Student: The target is HmoB, a bacterial heme-degrading monooxygenase, and the site is a mostly helical surface with a few strand and loop residues.

The target sequence is: MDQEMTQVLDEHADTPQAAGFVAINYITCTPDYRQRFEELFRTRAHAIDRMPGFLGVHVLRPQREGEPYLVVSYWQSEAHFRAWLRSPEFLEGHRRGFEDLRQAKERGEEPPMHSDFRTYEVIAR

The starting minibinder, 65 residues long, is: MLTKKEKEKLDKESEKVGKLMVEKYKGKTAEELLKNPVDFTEFEYKIIIYMGGWLNIEQIRKLIK

Predicted structure:
């Protein structure tokens, strides 16, 4: 599946060459939460960038209604990813989203977003 | 698939941990939290990881036994 568009990317720009492990968060937002959700990423502190073995992240908006956002993170290994799950950087990165979920519950509202994490080993580049 | 009873127990624990997180973060900036991290019990960390969506069903059931 080589495409002309993939040839414009080089090793310095976008490709996490060392990635052996990928974690993808599939996130569905209610329509009225989408702007807030995107703002949270736009204004994040980038704490995850400090983590050993973190190689990058892409946040993808779906092009079709009803499909999830994807947060695709690239890691040197699963062990590096698991270390992040217990880190202050993980807590900081999730603090505002967790609070939004908590406040919606206090108001008796449905959760404004749902997430599903899936993990992958990289088998080809 | 989680049962209704399992979901209710997780909701209760998540509410407790969520309130604890608010209390521990109160009045602190992101930089302060990264520099001087708050701490949680092992159980509380697992609930936080659950809240982020990173546990499979077997791990979730072990967590709430």
């Amino acid at each position: 599946m080589d495409q002309e568009m993939t040839q414009v990317l080089d090793e310095h720009a976008d490709t996490p060459q060392a990635a052996g492990f990928v974690a993808i968060n599939y996130i569905t937002c209610t329509p009225d939460y989408r702007q807030r959700f995107e703002e949270l990423f736009r204004t994040r502190a980038h704490a995850i960038d400090r983590m050993p073995g973190f190689l990058g992240v892409h946040v993808l908006r779906p092009q079709r209604e009803g499909e999830p956002y994807l947060v695709v993170s690239y890691w040197q290994s699963e062990a590096h990813f698991r270390a992040w799950l217990r880190s202050p950087e993980f807590l900081e990165g999730h603090r505002r989203g967790f609070e939004d979920l908590r406040q919606a519950k206090e108001r008796g509202e449905e959760p404004p977003m749902h997430s599903d994490f899936r993990t992958y080993e990289v088998i080809a580049r | 698939m989680l049962t209704k009873k399992e979901k209710e127990k997780l909701d209760k624990e998540s509410e407790k941990v969520g309130k604890l997180m608010v209390e521990k973060y109160k009045g602190k900036t992101a930089e302060e939290l990264l520099k001087n991290p708050v701490d949680f019990t092992e159980f509380e960390y697992k609930i936080i990881i659950y809240m982020g969506g990173w546990l499979n069903i077997e791990q979730i059931r072990k967590l709430i036994k």

How should I read the comparisons?

Tutor: Every structure and binding outcome here comes from prediction, and none is measured. Each variant mutates the best design so far and is compared with it.

Student: What does G52A do?

Tutor: Gly52, in the binder's third helix, only grazes target Asn25, Phe98 and Ser115. With alanine, predicted binding is stronger, and the mutation is carried forward. Ala52 rests against target Phe90, His94 and Phe98, and binder Glu15 gains a salt bridge to target Lys105. The added methyl probably fills space among the rings, and alanine may also steady the helix.

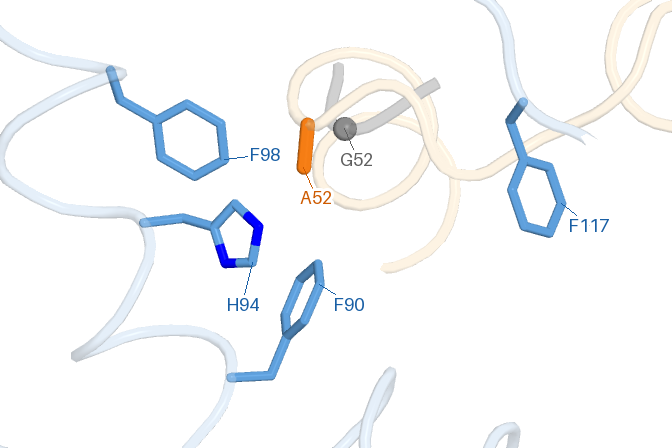
G52A beside target Phe90, His94, Phe98 and Phe117, with the old side chain gray, the new one orange and target residues blue. Throughout, dashed lines are the polar contacts of just the one model drawn; the discussion ignores those that don't recur across predictions.

Student: What about E42F, in the same helix?

Tutor: Glu42 forms a salt bridge with target Arg86. This variant is expected to be a far weaker binder, and it cannot be placed reliably on the target. A neutral ring has no charge to offer the arginine, which may explain the loss.

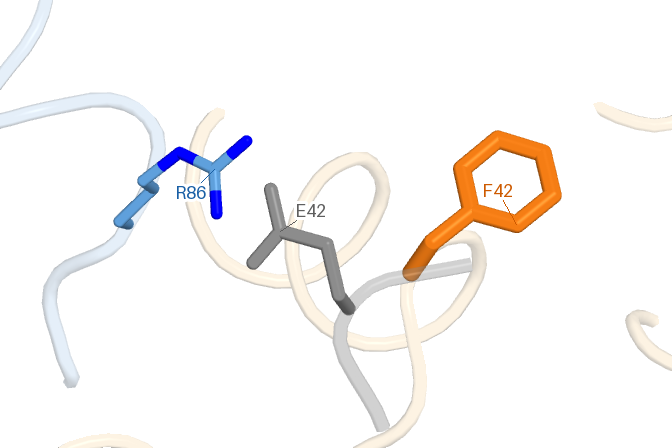
E42F laid onto the earlier design's pose, with target Arg86.

Student: And V22Y together with K46E?

Tutor: Val22, in the first helix, touches target Arg102, while Lys46, in the third, sits near the similarly charged target Arg86. Predicted binding is about the same, so neither mutation is kept. Tyr22 reaches target Glu99 as well as Arg102, and Glu46 pairs with Arg86. These contacts look helpful, so they don't explain the lack of a gain.

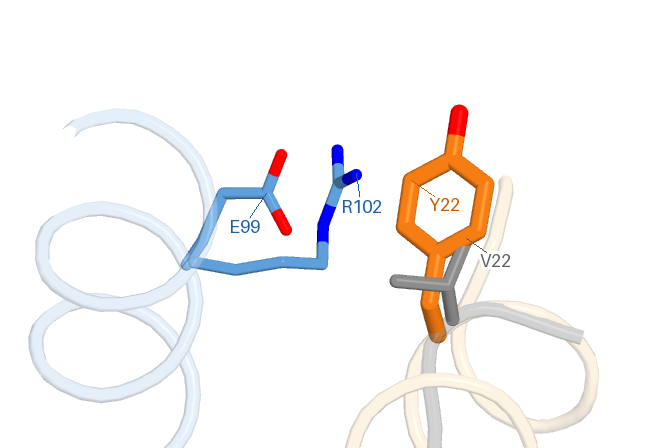
V22Y with target Glu99 and Arg102.

Student: How does L34F fare?

Tutor: Leu34, in the second helix, lies against target Ala47, Pro88, Glu89 and Glu92. The modelled interface deteriorates sharply. Phe34 trades Ala47 for target Arg50 and keeps the others, while binder Glu15 loses its bridge to target Lys105. The rigid ring may suit this patch less well, though the contacts hardly account for so large a drop.

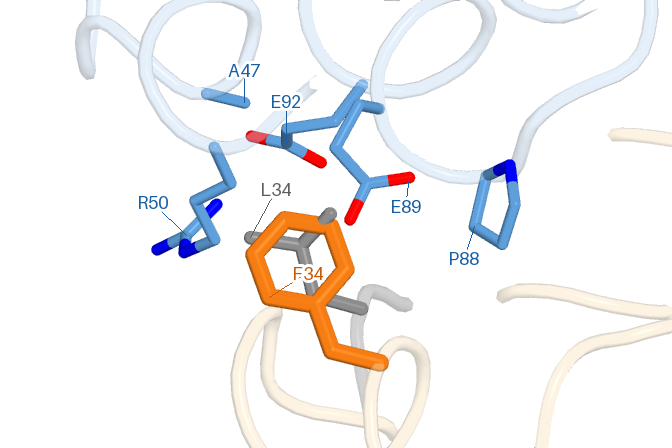
L34F among target Ala47, Arg50, Pro88, Glu89 and Glu92.

Student: What happens with M21Q and L33E?

Tutor: Met21, in the first helix, contacts target Phe98, and Leu33, in the second, contacts target Arg95. Predicted binding is weaker. The binder takes a different pose, with Gln21 brushing target Leu85 and Arg86, and Glu33 touching target Ala83 and forming a salt bridge with Arg86. Making both hydrophobic side chains polar probably undermines the original arrangement.

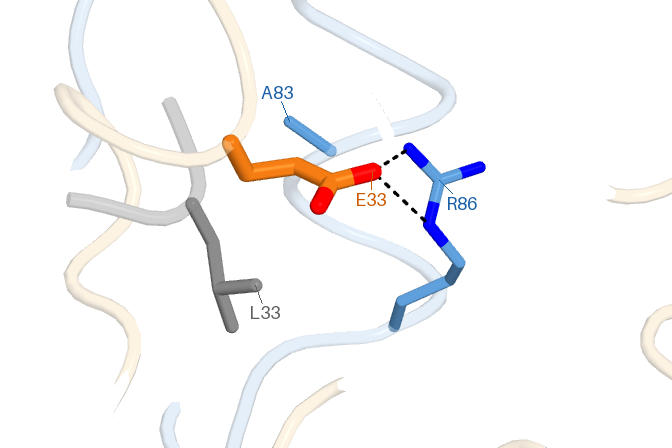
L33E with target Ala83 and Arg86, the old binder laid onto the new pose.

Student: What does L55F change?

Tutor: Leu55, in the loop after the third helix, makes only glancing contact with target Phe117. The variant is expected to be a weaker binder. Phe55 has the same marginal contact, so the ring adds no evident packing, and the cause of the loss is unclear.

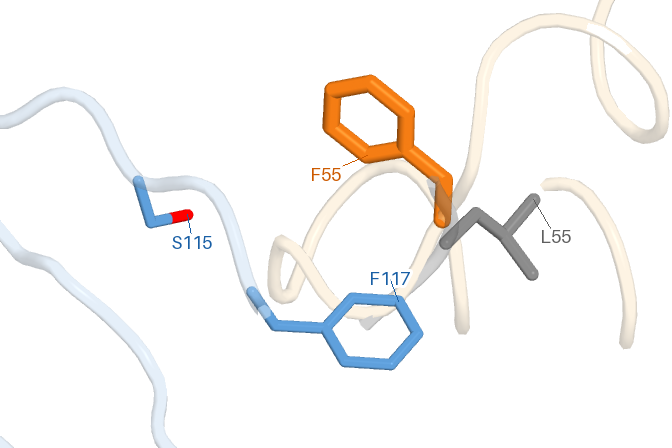
L55F near target Ser115 and Phe117.

Student: And L34G?

Tutor: This removes the leucine side chain that meets target Ala47, Pro88, Glu89 and Glu92. Predicted binding is far weaker, with no dependable pose. Glycine probably leaves that patch uncovered, and its flexibility may loosen the binder's second helix.

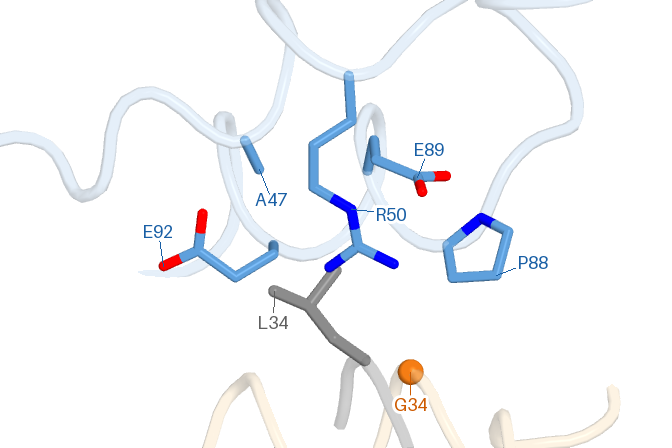
L34G laid onto the earlier design's pose, with target Ala47, Arg50, Pro88, Glu89 and Glu92.

Student: Suppose L34Y comes with G53H?

Tutor: Leu34 covers that same patch around target Pro88, and the binder's loop residue Gly53 makes a backbone hydrogen bond to target Asn25. The modelled interface deteriorates greatly, and no convincing placement emerges. Tyrosine may fit poorly, as phenylalanine seems to, or histidine may distort the loop; their effects can't be separated here.

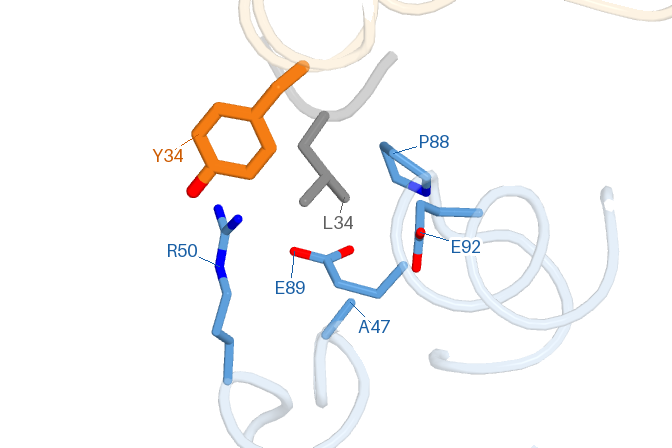
L34Y laid onto the earlier design's pose, beside target Ala47, Arg50, Pro88, Glu89 and Glu92.

Student: What about M21R with A30I?

Tutor: Met21 leans on target Phe98, and Ala30, in the second helix, on target Glu92. This is expected to be a much weaker binder, and its position is uncertain. Arginine might be repelled by target Arg95, or isoleucine might be too bulky for alanine's place, but neither mutation is seen alone.

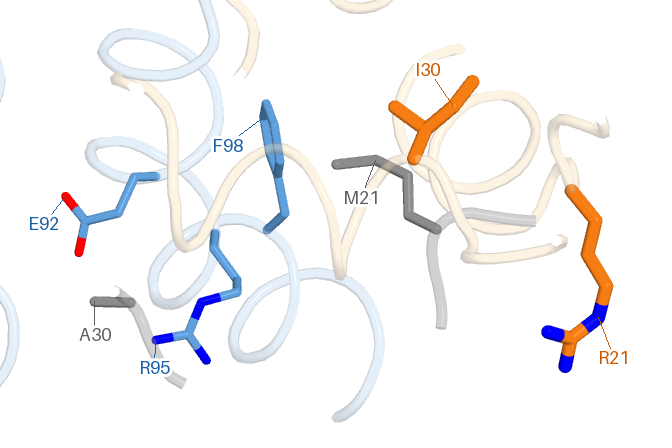
A30I and M21R laid onto the earlier design's pose, with target Glu92, Arg95 and Phe98.

Student: How does I49K compare?

Tutor: Ile49, in the third helix, nestles against target Leu85 and Phe90. Predicted binding is much weaker, and the binder finds no reliable seat. The likely cost is putting a charge against hydrophobic side chains while giving up isoleucine's packing.

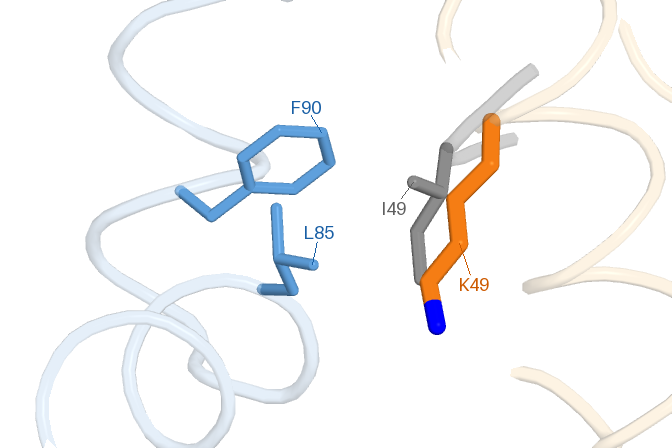
I49K with target Leu85 and Phe90.

Student: And L55V?

Tutor: Leu55 just skims target Phe117. The modelled interface deteriorates markedly, although Val55 skims it too. Since both a larger and a smaller side chain do worse, leucine may help shape the binder's loop, but the target contacts offer no explanation.

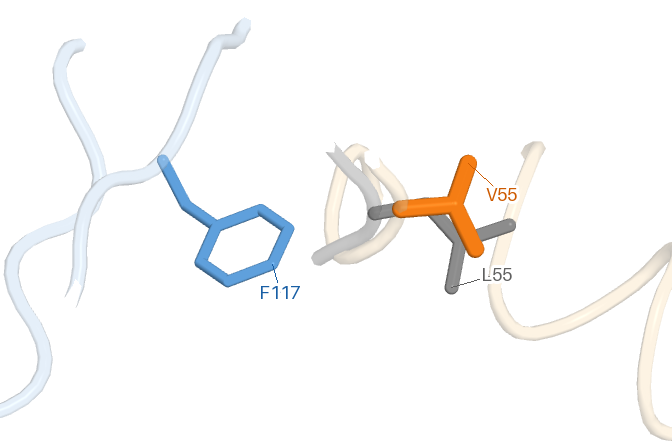
L55V beside target Phe117.

Student: What does L33E do by itself?

Tutor: Leu33 lies along target Arg95. The variant is expected to be a far weaker binder, with no trustworthy pose. Glutamate might seem a natural partner for arginine, but leucine probably supplies packing against the side chain's hydrocarbon portion or supports the binder's fold. Why the loss is milder alongside M21Q is uncertain, though that pair adopts another pose.

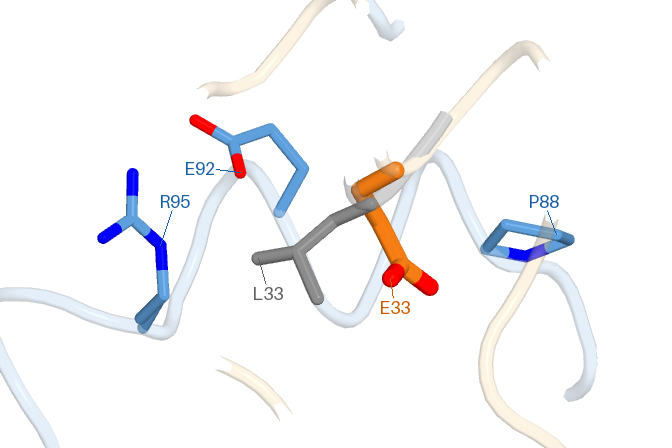
L33E with target Pro88, Glu92 and Arg95.

Student: What about Q59I?

Tutor: Gln59, in the fourth helix, lightly touches target Arg82 and Phe117. Predicted binding is far weaker. Ile59 makes no consistent contact with the target, and losing such faint contacts doesn't explain a change this large.

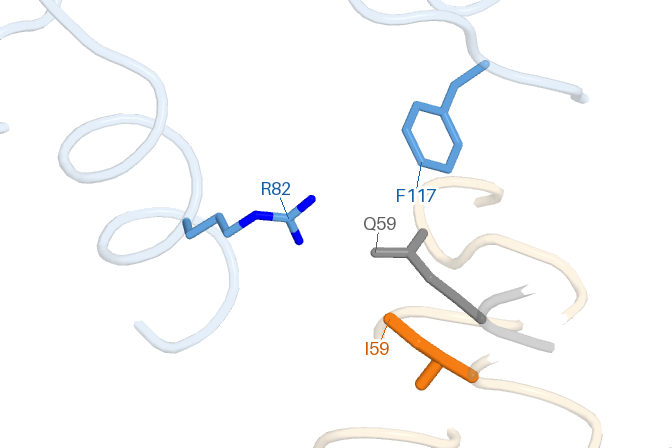
Q59I with target Arg82 and Phe117.

Student: How do V22A and W54Y fare together?

Tutor: Val22 contacts target Arg102. The binder's loop residue Trp54 sits against target Ala23, Asn25, Phe81, Trp84, Leu85, Phe90 and Phe117, and hydrogen bonds to His94. The modelled interface improves, so both mutations join G52A in the best design so far.

Tyr54 keeps most of that packing and hydrogen bonds to target Asn25 instead. Ala22 only brushes target Glu99 and Arg102, and binder Ala52 loses contact with target His94. Tyrosine may suit this aromatic pocket with its polar edge, but the gain can't be assigned to either mutation alone.

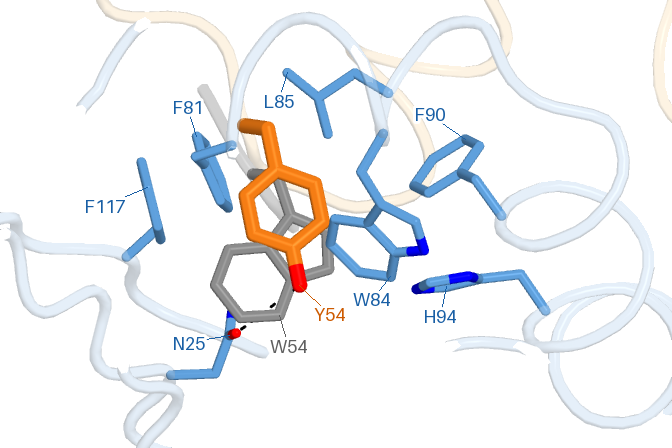
W54Y among target Asn25, Phe81, Trp84, Leu85, Phe90, His94 and Phe117.

Student: What does E15D do?

Tutor: In this design Glu15, in the first helix, scarcely reaches target Lys105. Predicted binding is essentially unchanged, and Glu15 stays. Asp15 does form a salt bridge with Lys105, but such a pair may add little if water competes for both charges.

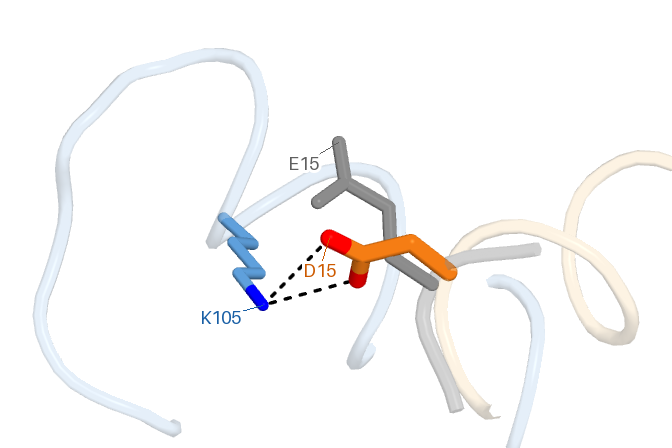
E15D with target Lys105.

Student: And E42Q?

Tutor: Glu42 still pairs with target Arg86. The modelled interface deteriorates severely. Gln42 has no lasting target contact and the pose shifts: binder Leu33 loses target Arg95, and binder Tyr54 loses its packing against target Asn25 and Trp84. Glutamine is close to glutamate in size, so this and E42F together suggest that the negative charge matters.

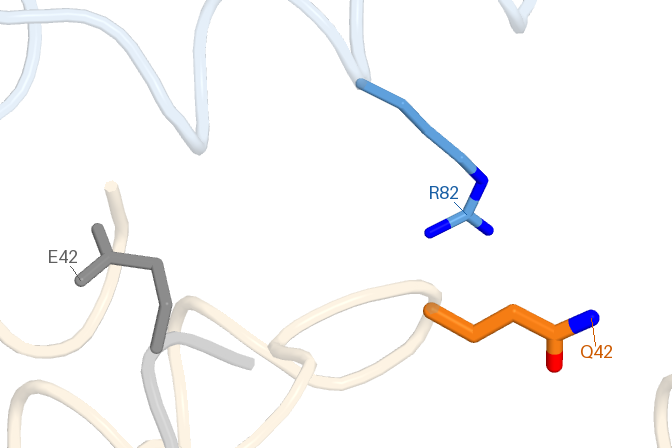
E42Q with target Arg82, the old binder laid onto the new pose.

Student: What happens with I48L?

Tutor: Ile48, in the third helix, rests on target Leu91 and Phe98. The variant is expected to be a stronger binder and becomes the best design so far. Leu48 keeps both partners, while binder Met21 gains contacts with target Leu91 and Arg95, and binder Lys28 gains a backbone hydrogen bond to Arg95. Moving the side chain's branch point may let its neighbors settle closer to the target, and leucine also favors helices.

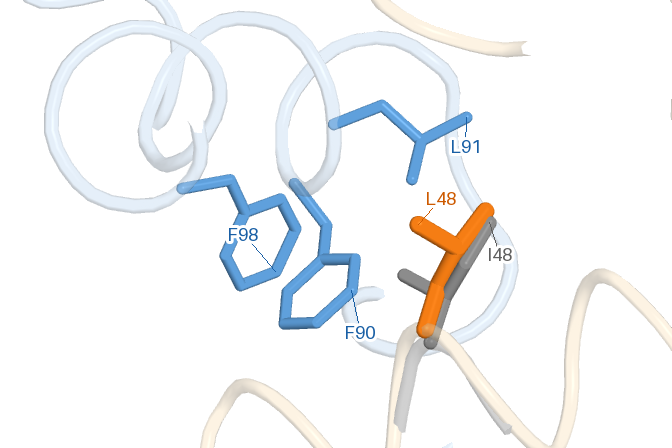
I48L with target Phe90, Leu91 and Phe98.

Student: What about Y45E combined with I49K?

Tutor: Tyr45, in the third helix, hydrogen bonds to the backbone of target Arg86 and Ser87 and lies against Arg86 and Leu91. Ile49 meets target Leu85 and Phe90. Predicted binding is weaker. Glu45 hardly reaches Arg86, while Lys49 keeps Leu85, loses Phe90 and brings its positive charge near Arg86. Lost packing and hydrogen bonds probably contribute. The drop is smaller than for I49K alone, but the parent design differs, so Y45E isn't shown to compensate.

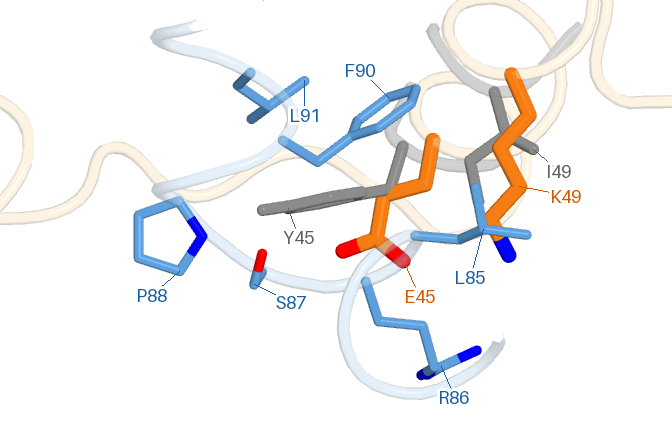
I49K and Y45E with target Leu85, Arg86, Ser87, Pro88, Phe90 and Leu91.

Student: And L34K?

Tutor: Leu34 now contacts target Ala47, Arg50, Pro88, Glu89 and Glu92. The modelled interface deteriorates. Despite those glutamates, Lys34 finds no stable partner. Binder Lys28 and Leu33 lose their contacts with target Arg95, and binder Ala30 loses target Glu92. Elsewhere, binder Ala22 gains packing against target Arg102, and binder Gly53 a backbone hydrogen bond to target Asn25. Leucine's shape and hydrophobicity seem to hold the second helix against the target.

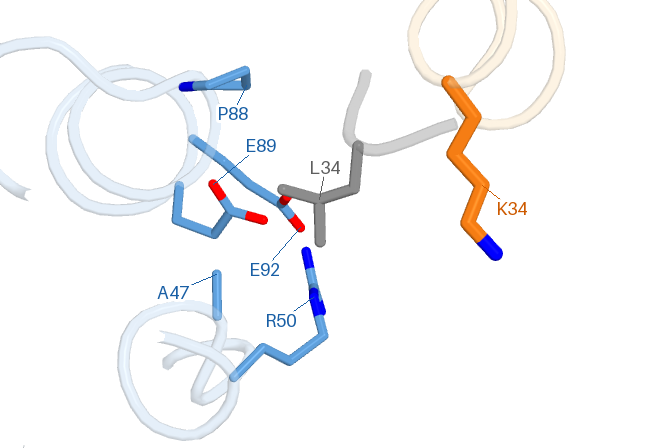
L34K with target Ala47, Arg50, Pro88, Glu89 and Glu92.

Student: Which design is best overall?

Tutor: The one carrying V22A, I48L, G52A and W54Y. It is expected to be a far stronger binder than the start, and its interface is predicted with confidence.

Its sequence is: MLTKKEKEKLDKESEKVGKLMAEKYKGKTAEELLKNPVDFTEFEYKILIYMAGYLNIEQIRKLIK

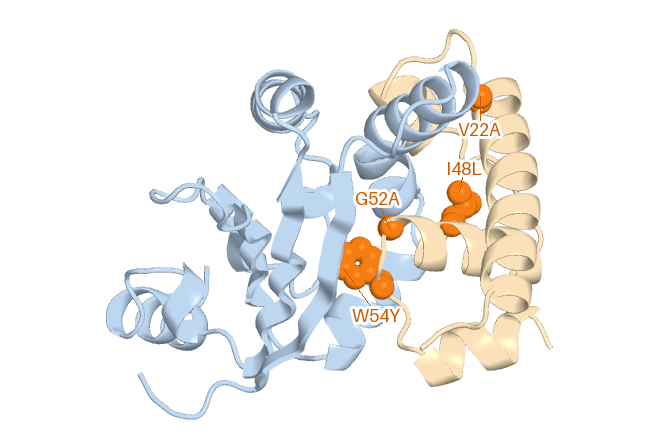
The whole final complex, with the target pale blue, the binder pale orange and side chains that differ from the start as orange spheres.

Student: So what does this target want from a binder?

Tutor: The predictions favor closely fitted hydrophobic side chains over target Leu85, Phe90, Leu91 and Phe98, supplied by binder Met21, Leu48, Ile49, Met51 and the small Ala52. They favor an aromatic residue at binder position 54, in the pocket by target Phe81 and Trp84, although tyrosine's advantage appears only together with Ala22.

Around that core, they favor a negative charge at binder position 42 for target Arg86, with binder Tyr45 hydrogen bonding to the nearby target backbone. Leucines suit binder positions 33 and 34, against target Arg95 and the Pro88 patch respectively.

The changes to avoid are neutralizing binder position 42, putting the charges tried at 33, 34 or 49, and replacing Leu34 with a ring or glycine. Binder Leu55 and Gln59 are also best retained despite their faint contacts, while variants with extra salt bridges from positions 15 or 46 bring no clear gain in predicted binding.